Client: Which surface of the target, a DnaD domain protein from an Erysipelotrichia bacterium, does this minibinder cover?

The target is: MKIYQRRYFDRRSWILENISSLNLNSNEVLILLLIDYFNQYNEALNINTLSKGSNMEKTVVDDTISSLISKGYLVLLTDNEQVIFNIDNIFEAKNEMIENNDIFEIFEAEFGRVLSQKEASTISEWLRIYDYNTIIKALREALIYNKKSINYIDKILAKGFENE

The starting binder is: MTDEEMEEILEEFVKMVKKKFPNISEERAKNLEGYFILYLKDADPDFSDPKKIKKILKEFDKKLS

Consultant: Its second helix lies across the target's helix carrying Asp62, Ile65 and Ile69 and the strands around Leu76 and Val83. The preceding binder loop reaches the target's Ile129 and Tyr130. All structures and effects on binding here are computed, not measured. Each trial is compared with the reference, the best design so far.

Client: The first trial puts arginine in place of Tyr35 and serine in place of Lys41. What happens?

Consultant: Tyr35 hydrogen-bonds to the target's Asp62 and lies against Ile65, Ser66, Ile69 and Leu76, while Lys41 bonds to the backbone of its Glu81. The pair ranks lower. Arginine forms a salt bridge with Asp62 but keeps only Ile69 of the other neighbors, and serine makes no lasting contact. Either loss could be responsible.

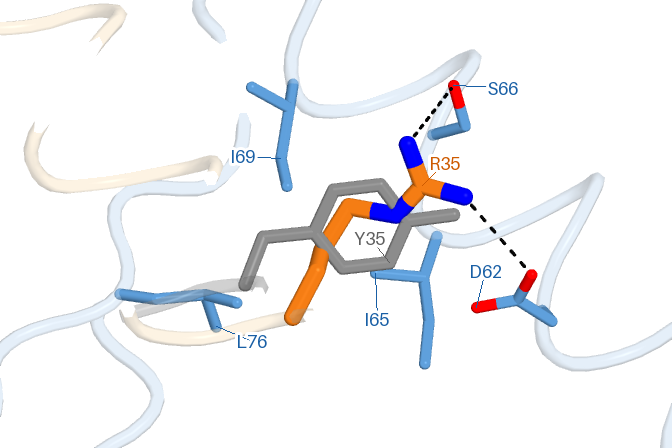
Arginine in place of Tyr35 near the target's Asp62 and Ile69, with the old side chain gray, the new orange and target residues blue. These views use one predicted model apiece and draw its polar contacts as dashes; a bond that most other predictions lack is treated as absent in the text.

Client: What about tryptophan in place of Tyr35 and methionine in place of Leu38?

Consultant: Leu38 rests against the target's Asn46, Ile47 and Phe85, beside the Tyr35 site. This variant is far less likely to bind, by the model, and has no reliable placement. The larger ring or the longer chain may fit poorly.

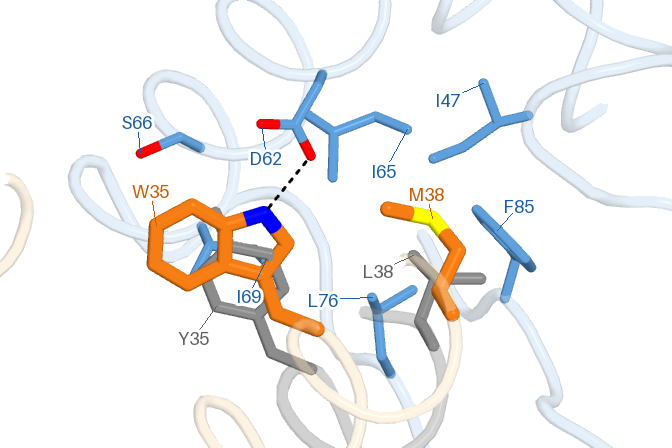
Tryptophan in place of Tyr35 and methionine in place of Leu38, with the target's Ile47, Asp62 and Phe85.

Client: And tyrosine in place of both Phe21 and Ile24?

Consultant: Both loop residues touch the target's Ile129, and Phe21 also meets Tyr130. The change is predicted to be harmful. Tyr24 still reaches Ile129, but Tyr21 loses its hold, perhaps because a hydroxyl suits that nonpolar contact poorly.

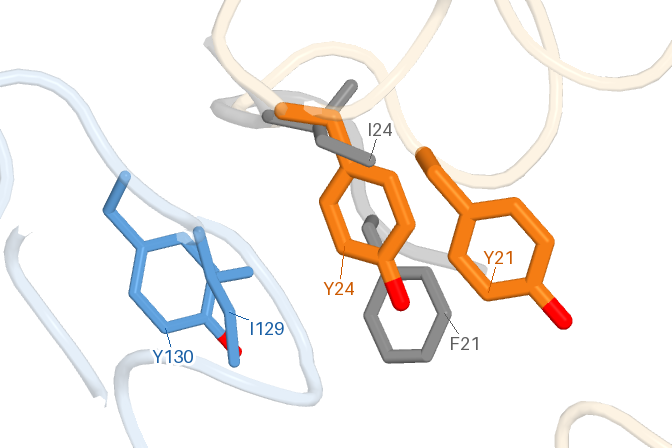
Tyrosine in place of Phe21 and Ile24, beside the target's Ile129 and Tyr130.

Client: Suppose we use tryptophan in place of Phe21 and glutamine in place of Leu38?

Consultant: These sit on separate patches, at the target's Ile129 and Ile47 respectively. Predicted binding is much weaker, and the binder's position becomes uncertain. A polar amide among greasy side chains is a plausible cause, though the tryptophan may contribute.

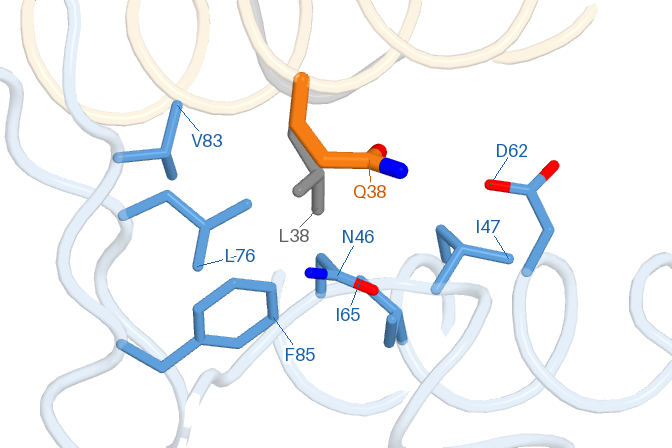
Glutamine in place of Leu38, near the target's Ile47, Val83 and Phe85.

Client: How does asparagine in place of Tyr35 fare alone?

Consultant: The tyrosine spans the target's surface from Asp62 to Leu76. The variant ranks far lower, with no dependable arrangement. Asparagine can hydrogen-bond, but is probably too short and polar to cover what the ring covers.

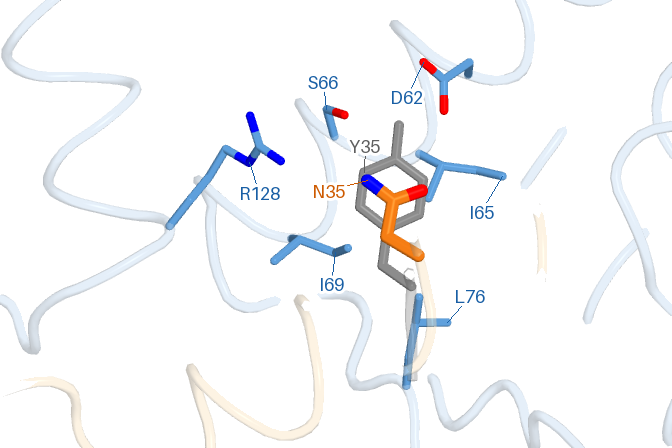
Asparagine in place of Tyr35, with the target's Asp62, Ile65, Ile69 and Leu76.

Client: Next is leucine in place of Phe21, with alanine in place of Leu64.

Consultant: Phe21 leans on the target's Ile129 and Tyr130, whereas Leu64, in the binder's third helix, makes no regular target contact. Together they are predicted to be very harmful, leaving no trustworthy complex. Shrinking both hydrophobic residues might weaken the loop's contact or the binder's own core.

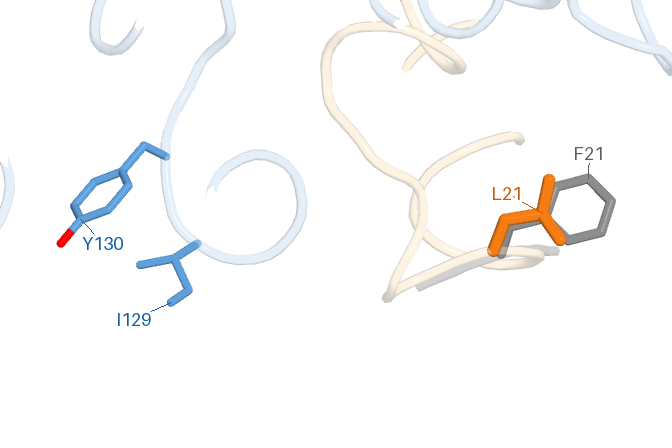
Leucine in place of Phe21, beside the target's Ile129 and Tyr130.

Client: What does alanine in place of Gly34 do?

Consultant: This glycine, in the second helix, only grazes the target's Leu76, Thr78 and Val83. The design is predicted to bind more tightly and becomes the reference. The new methyl group settles against Leu76 and Leu77, probably filling a small gap, and alanine also favors a helix. That apparently outweighs a few lost contacts nearby, including the binder's Ile37 against the target's Thr78.

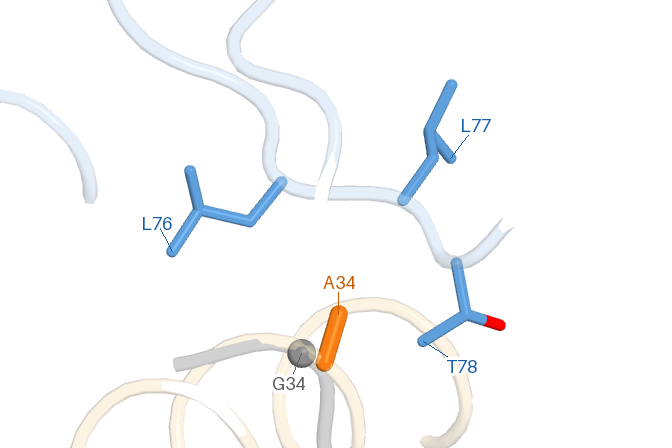
Alanine in place of Gly34, facing the target's Leu76, Leu77 and Thr78.

Client: Now take glutamate in place of Lys19, glutamine in place of Phe21 and tryptophan in place of Pro22.

Consultant: In the reference, Lys19 has no stable target contact, Phe21 touches the target's Ile129 and Pro22 brushes its Ala158. The combination ranks much lower. None of the new residues engages the target steadily. Losing the phenyl ring or the proline's rigidity could unsettle the loop.

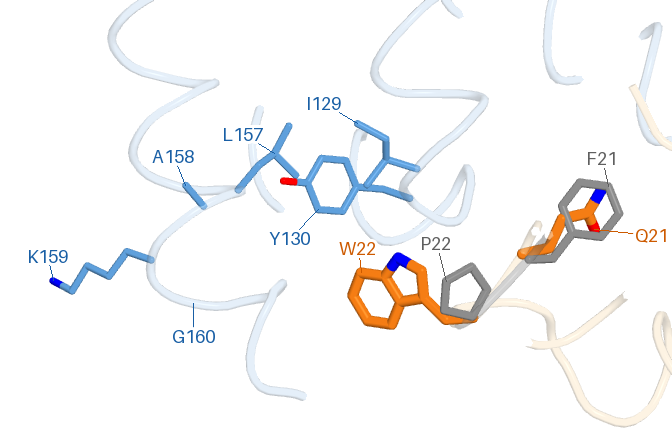
Glutamine in place of Phe21 and tryptophan in place of Pro22, near the target's Ile129 and Ala158.

Client: And arginine in place of Tyr39?

Consultant: Tyr39, on the second helix, lies against the target's Asp62. The substitution is predicted to be harmless, with no clear gain, so the reference stays. Arginine keeps that contact and adds a salt bridge, whose benefit may be offset by the cost of drawing charges out of water.

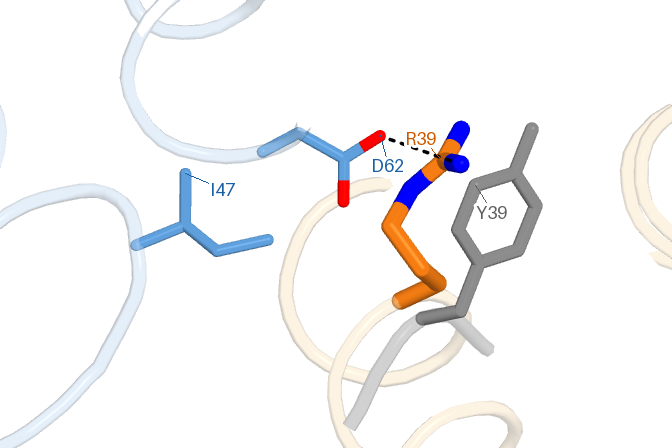
Arginine in place of Tyr39, with the target's Ile47 and Asp62.

Client: What of tyrosine in place of Asn31, valine in place of Ala34 and asparagine in place of Lys63?

Consultant: Asn31 skims the target's strand from Val75 to Leu77, Ala34 sits against that strand, and the binder's Lys63 pairs with the target's Asp62. By the model, binding is far less likely, and no convincing placement emerges. Crowding at the strand or the missing salt bridge could explain it.

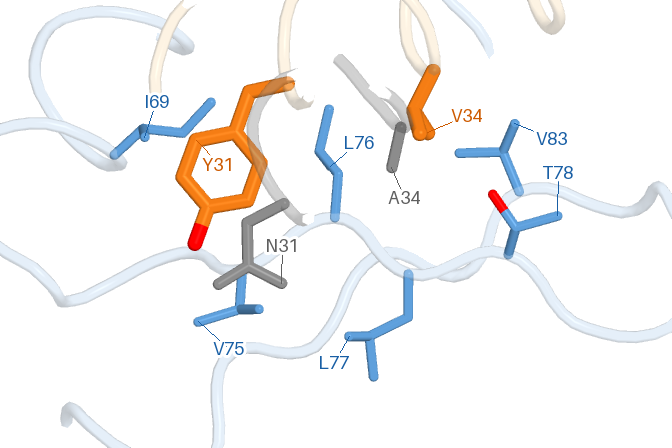
Tyrosine in place of Asn31 and valine in place of Ala34, along the target's Val75, Leu76 and Leu77.

Client: How about methionine in place of Arg28?

Consultant: Arg28, early in the second helix, bonds to the backbone of the target's Leu127, touches Ile129 and forms a salt bridge with Asp131. The variant ranks about level and is not kept. Methionine lies against Ile69 and Ile129, seemingly an even trade of polar bonds for hydrophobic contact.

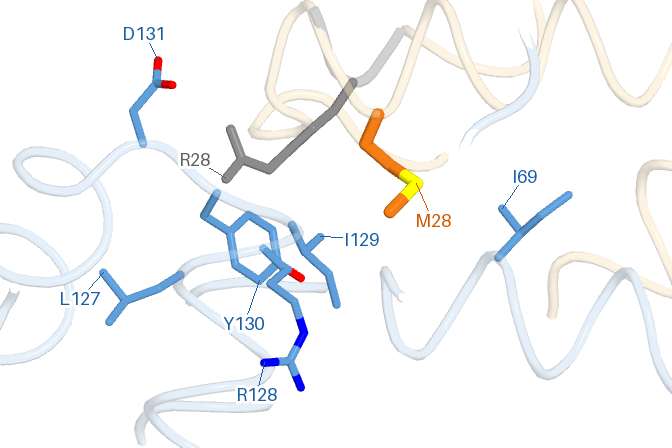
Methionine in place of Arg28, with the target's Ile69, Ile129 and Asp131.

Client: And glutamate in place of each of Lys19, Phe21 and Arg28?

Consultant: Phe21 and Arg28 share the target's Ile129, while Lys19 has no steady partner there. This design is predicted to bind more weakly. No glutamate finds a lasting contact, and the binder's Tyr39 slips off the target's Asp62. Negative charge probably suits neither the nonpolar Ile129 nor the acidic Asp131.

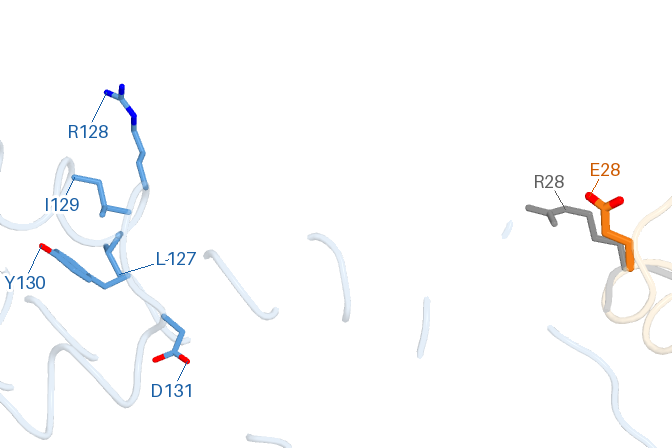
Glutamate in place of Arg28, near the target's Ile129 and Asp131.

Client: What follows from arginine in place of Lys20 and tyrosine in place of Leu38?

Consultant: Lys20, in the first helix, has no consistent target contact, while Leu38 now nestles among the target's Asn46, Ile47, Val83 and Phe85. The pair ranks far lower and yields no reliable complex. The ring may be too bulky for that pocket, although the arginine's effect cannot be separated.

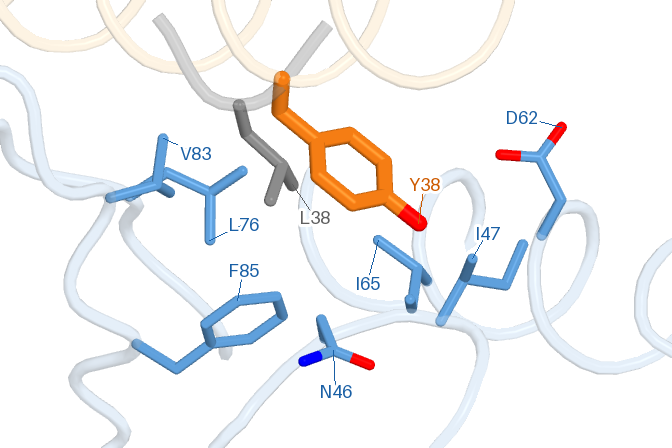
Tyrosine in place of Leu38, among the target's Asn46, Ile47, Val83 and Phe85.

Client: And phenylalanine in place of Tyr35?

Consultant: Tyr35 still hydrogen-bonds to both the side chain and backbone of the target's Asp62. Removing its hydroxyl is predicted to be harmful. The ring keeps its contacts with Ile65, Ser66, Ile69 and Leu76, but the hydrogen bonds vanish, suggesting that they add something beyond the packing.

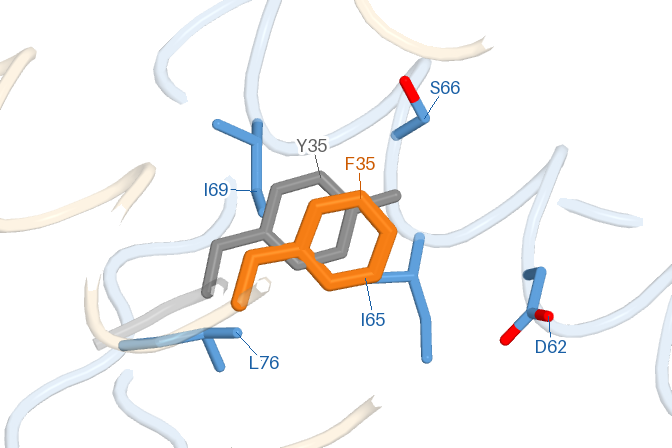
Phenylalanine in place of Tyr35, with the target's Asp62, Ile65, Ser66, Ile69 and Leu76.

Client: What if methionine in place of Arg28 comes with leucine in place of Phe47?

Consultant: Arg28 engages the target's Leu127, Ile129 and Asp131, and the binder's Phe47, in a loop, has no steady target contact. The pair ranks higher and is carried forward. Met28 again meets Ile69 and Ile129. The binder's Ser25 gains a hydrogen bond to the backbone of Ile129 and touches Tyr130, though Tyr35 loses its bond to the backbone of Asp62. Since methionine alone changes little, Leu47 may help indirectly, but it makes no lasting target contact itself.

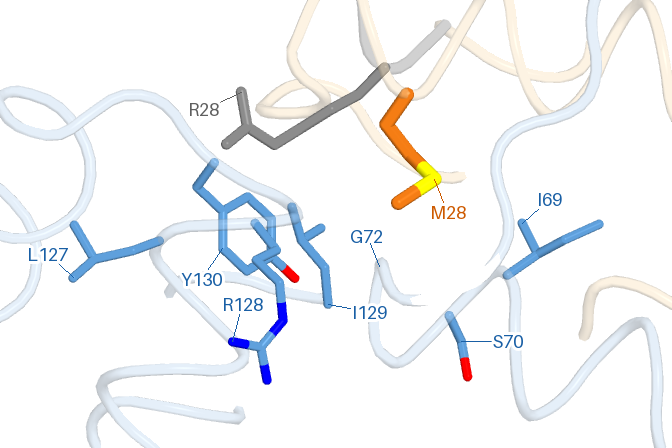
Methionine in place of Arg28, near the target's Ile69, Ile129 and Tyr130.

Client: Then leucine in place of Ala29, arginine in place of Tyr39 and alanine in place of Ile53?

Consultant: Only Tyr39 regularly touches the target, at Asp62. The set is predicted to be helpful and becomes the reference. Arg39 forms a salt bridge with Asp62, and Tyr35 regains its bond to that residue's backbone. Leu29 and Ala53, in the second and third helices, stay off the interface. Arginine alone is neutral on an earlier reference, so the contacts do not fully explain the gain.

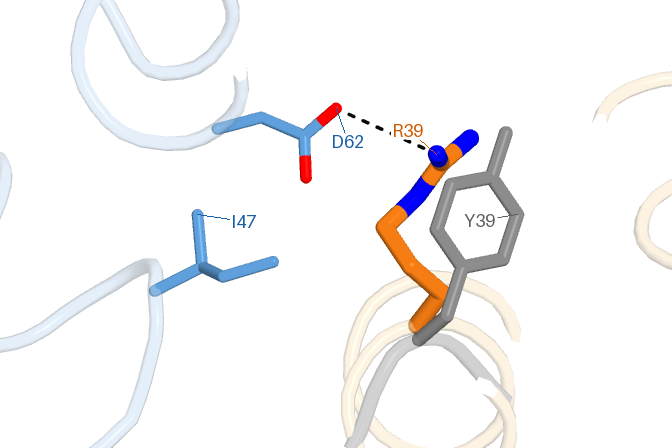
Arginine in place of Tyr39, beside the target's Ile47 and Asp62.

Client: Consider asparagine in place of Ser25, lysine in place of Ala34 and lysine in place of Tyr35.

Consultant: Ser25 bonds to the backbone of the target's Ile129, Ala34 touches Leu76 and Leu77, and Tyr35 lies between Asp62 and Leu76. The variant is much less likely to bind, by the model, and its placement is unresolved. Long, charged side chains probably fit this largely nonpolar surface badly, and the loop change may add to that.

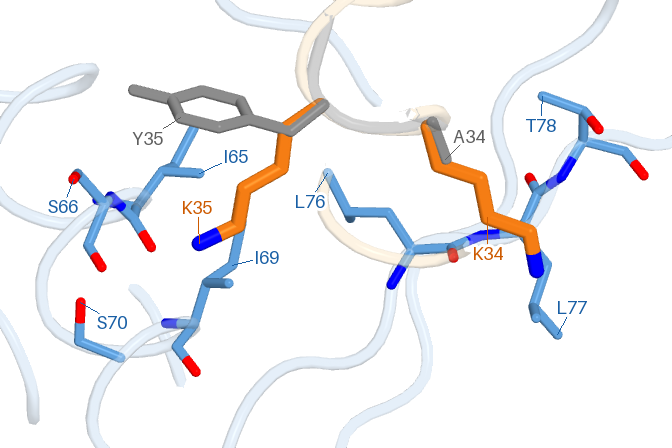
Lysine in place of Ala34 and Tyr35, laid onto the earlier design's pose near the target's Ile65, Ile69 and Leu76.

Client: And phenylalanine in place of Asn31?

Consultant: Asn31 now hydrogen-bonds to the backbone of the target's Leu74 and Leu76, and touches Ile69 and Val75. The substitution ranks far lower. Phenylalanine rests on Val75 and Leu77 but cannot make those bonds, and the binder's Met28 loses the target's Ile69. The exposed strand edge seems to need a compact polar partner.

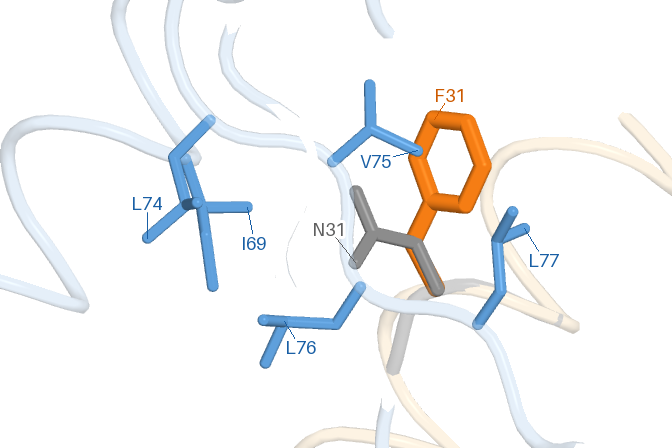
Phenylalanine in place of Asn31, with the target's Ile69 and its stretch from Leu74 to Leu77.

Client: Which design comes out best overall?

Consultant: The one carrying Met28, Leu29, Ala34, Arg39, Leu47 and Ala53. It ranks far above the start, with a confidently predicted interface.

Its sequence is: MTDEEMEEILEEFVKMVKKKFPNISEEMLKNLEAYFILRLKDADPDLSDPKKAKKILKEFDKKLS

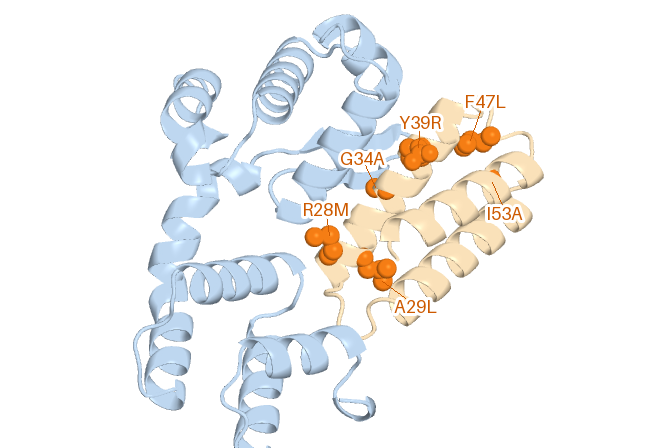
The final complex, with the target pale blue, the binder pale orange and side chains that differ from the start as orange spheres.

Client: So what does this target want from a binder?

Consultant: The predictions favor a closely fitted second helix. Tyrosine at binder position 35 supplies a ring for the target's Ile65, Ile69 and Leu76 and a hydroxyl for Asp62. Alanine at 34 suits the gap by Leu76, and asparagine at 31 bonds to the neighboring backbone. Leucine at 38 fills the pocket by Ile47 and Phe85, though its replacements all come with other substitutions. Position 28 accepts arginine or methionine, and 39 tyrosine or arginine.

At the edges, the binder's Asp42 and Lys63 pair with the target's Lys58 and Asp62, while its Asn23 and Ser25 bond to target backbone. Phe21 is probably worth keeping, as every combination replacing it ranks lower. The predictions argue against an aromatic ring at 31 or any tested replacement of Tyr35 and, less certainly, against bulk at 34, polar or larger residues at 38, and negative charge facing the target's Ile129 and Asp131.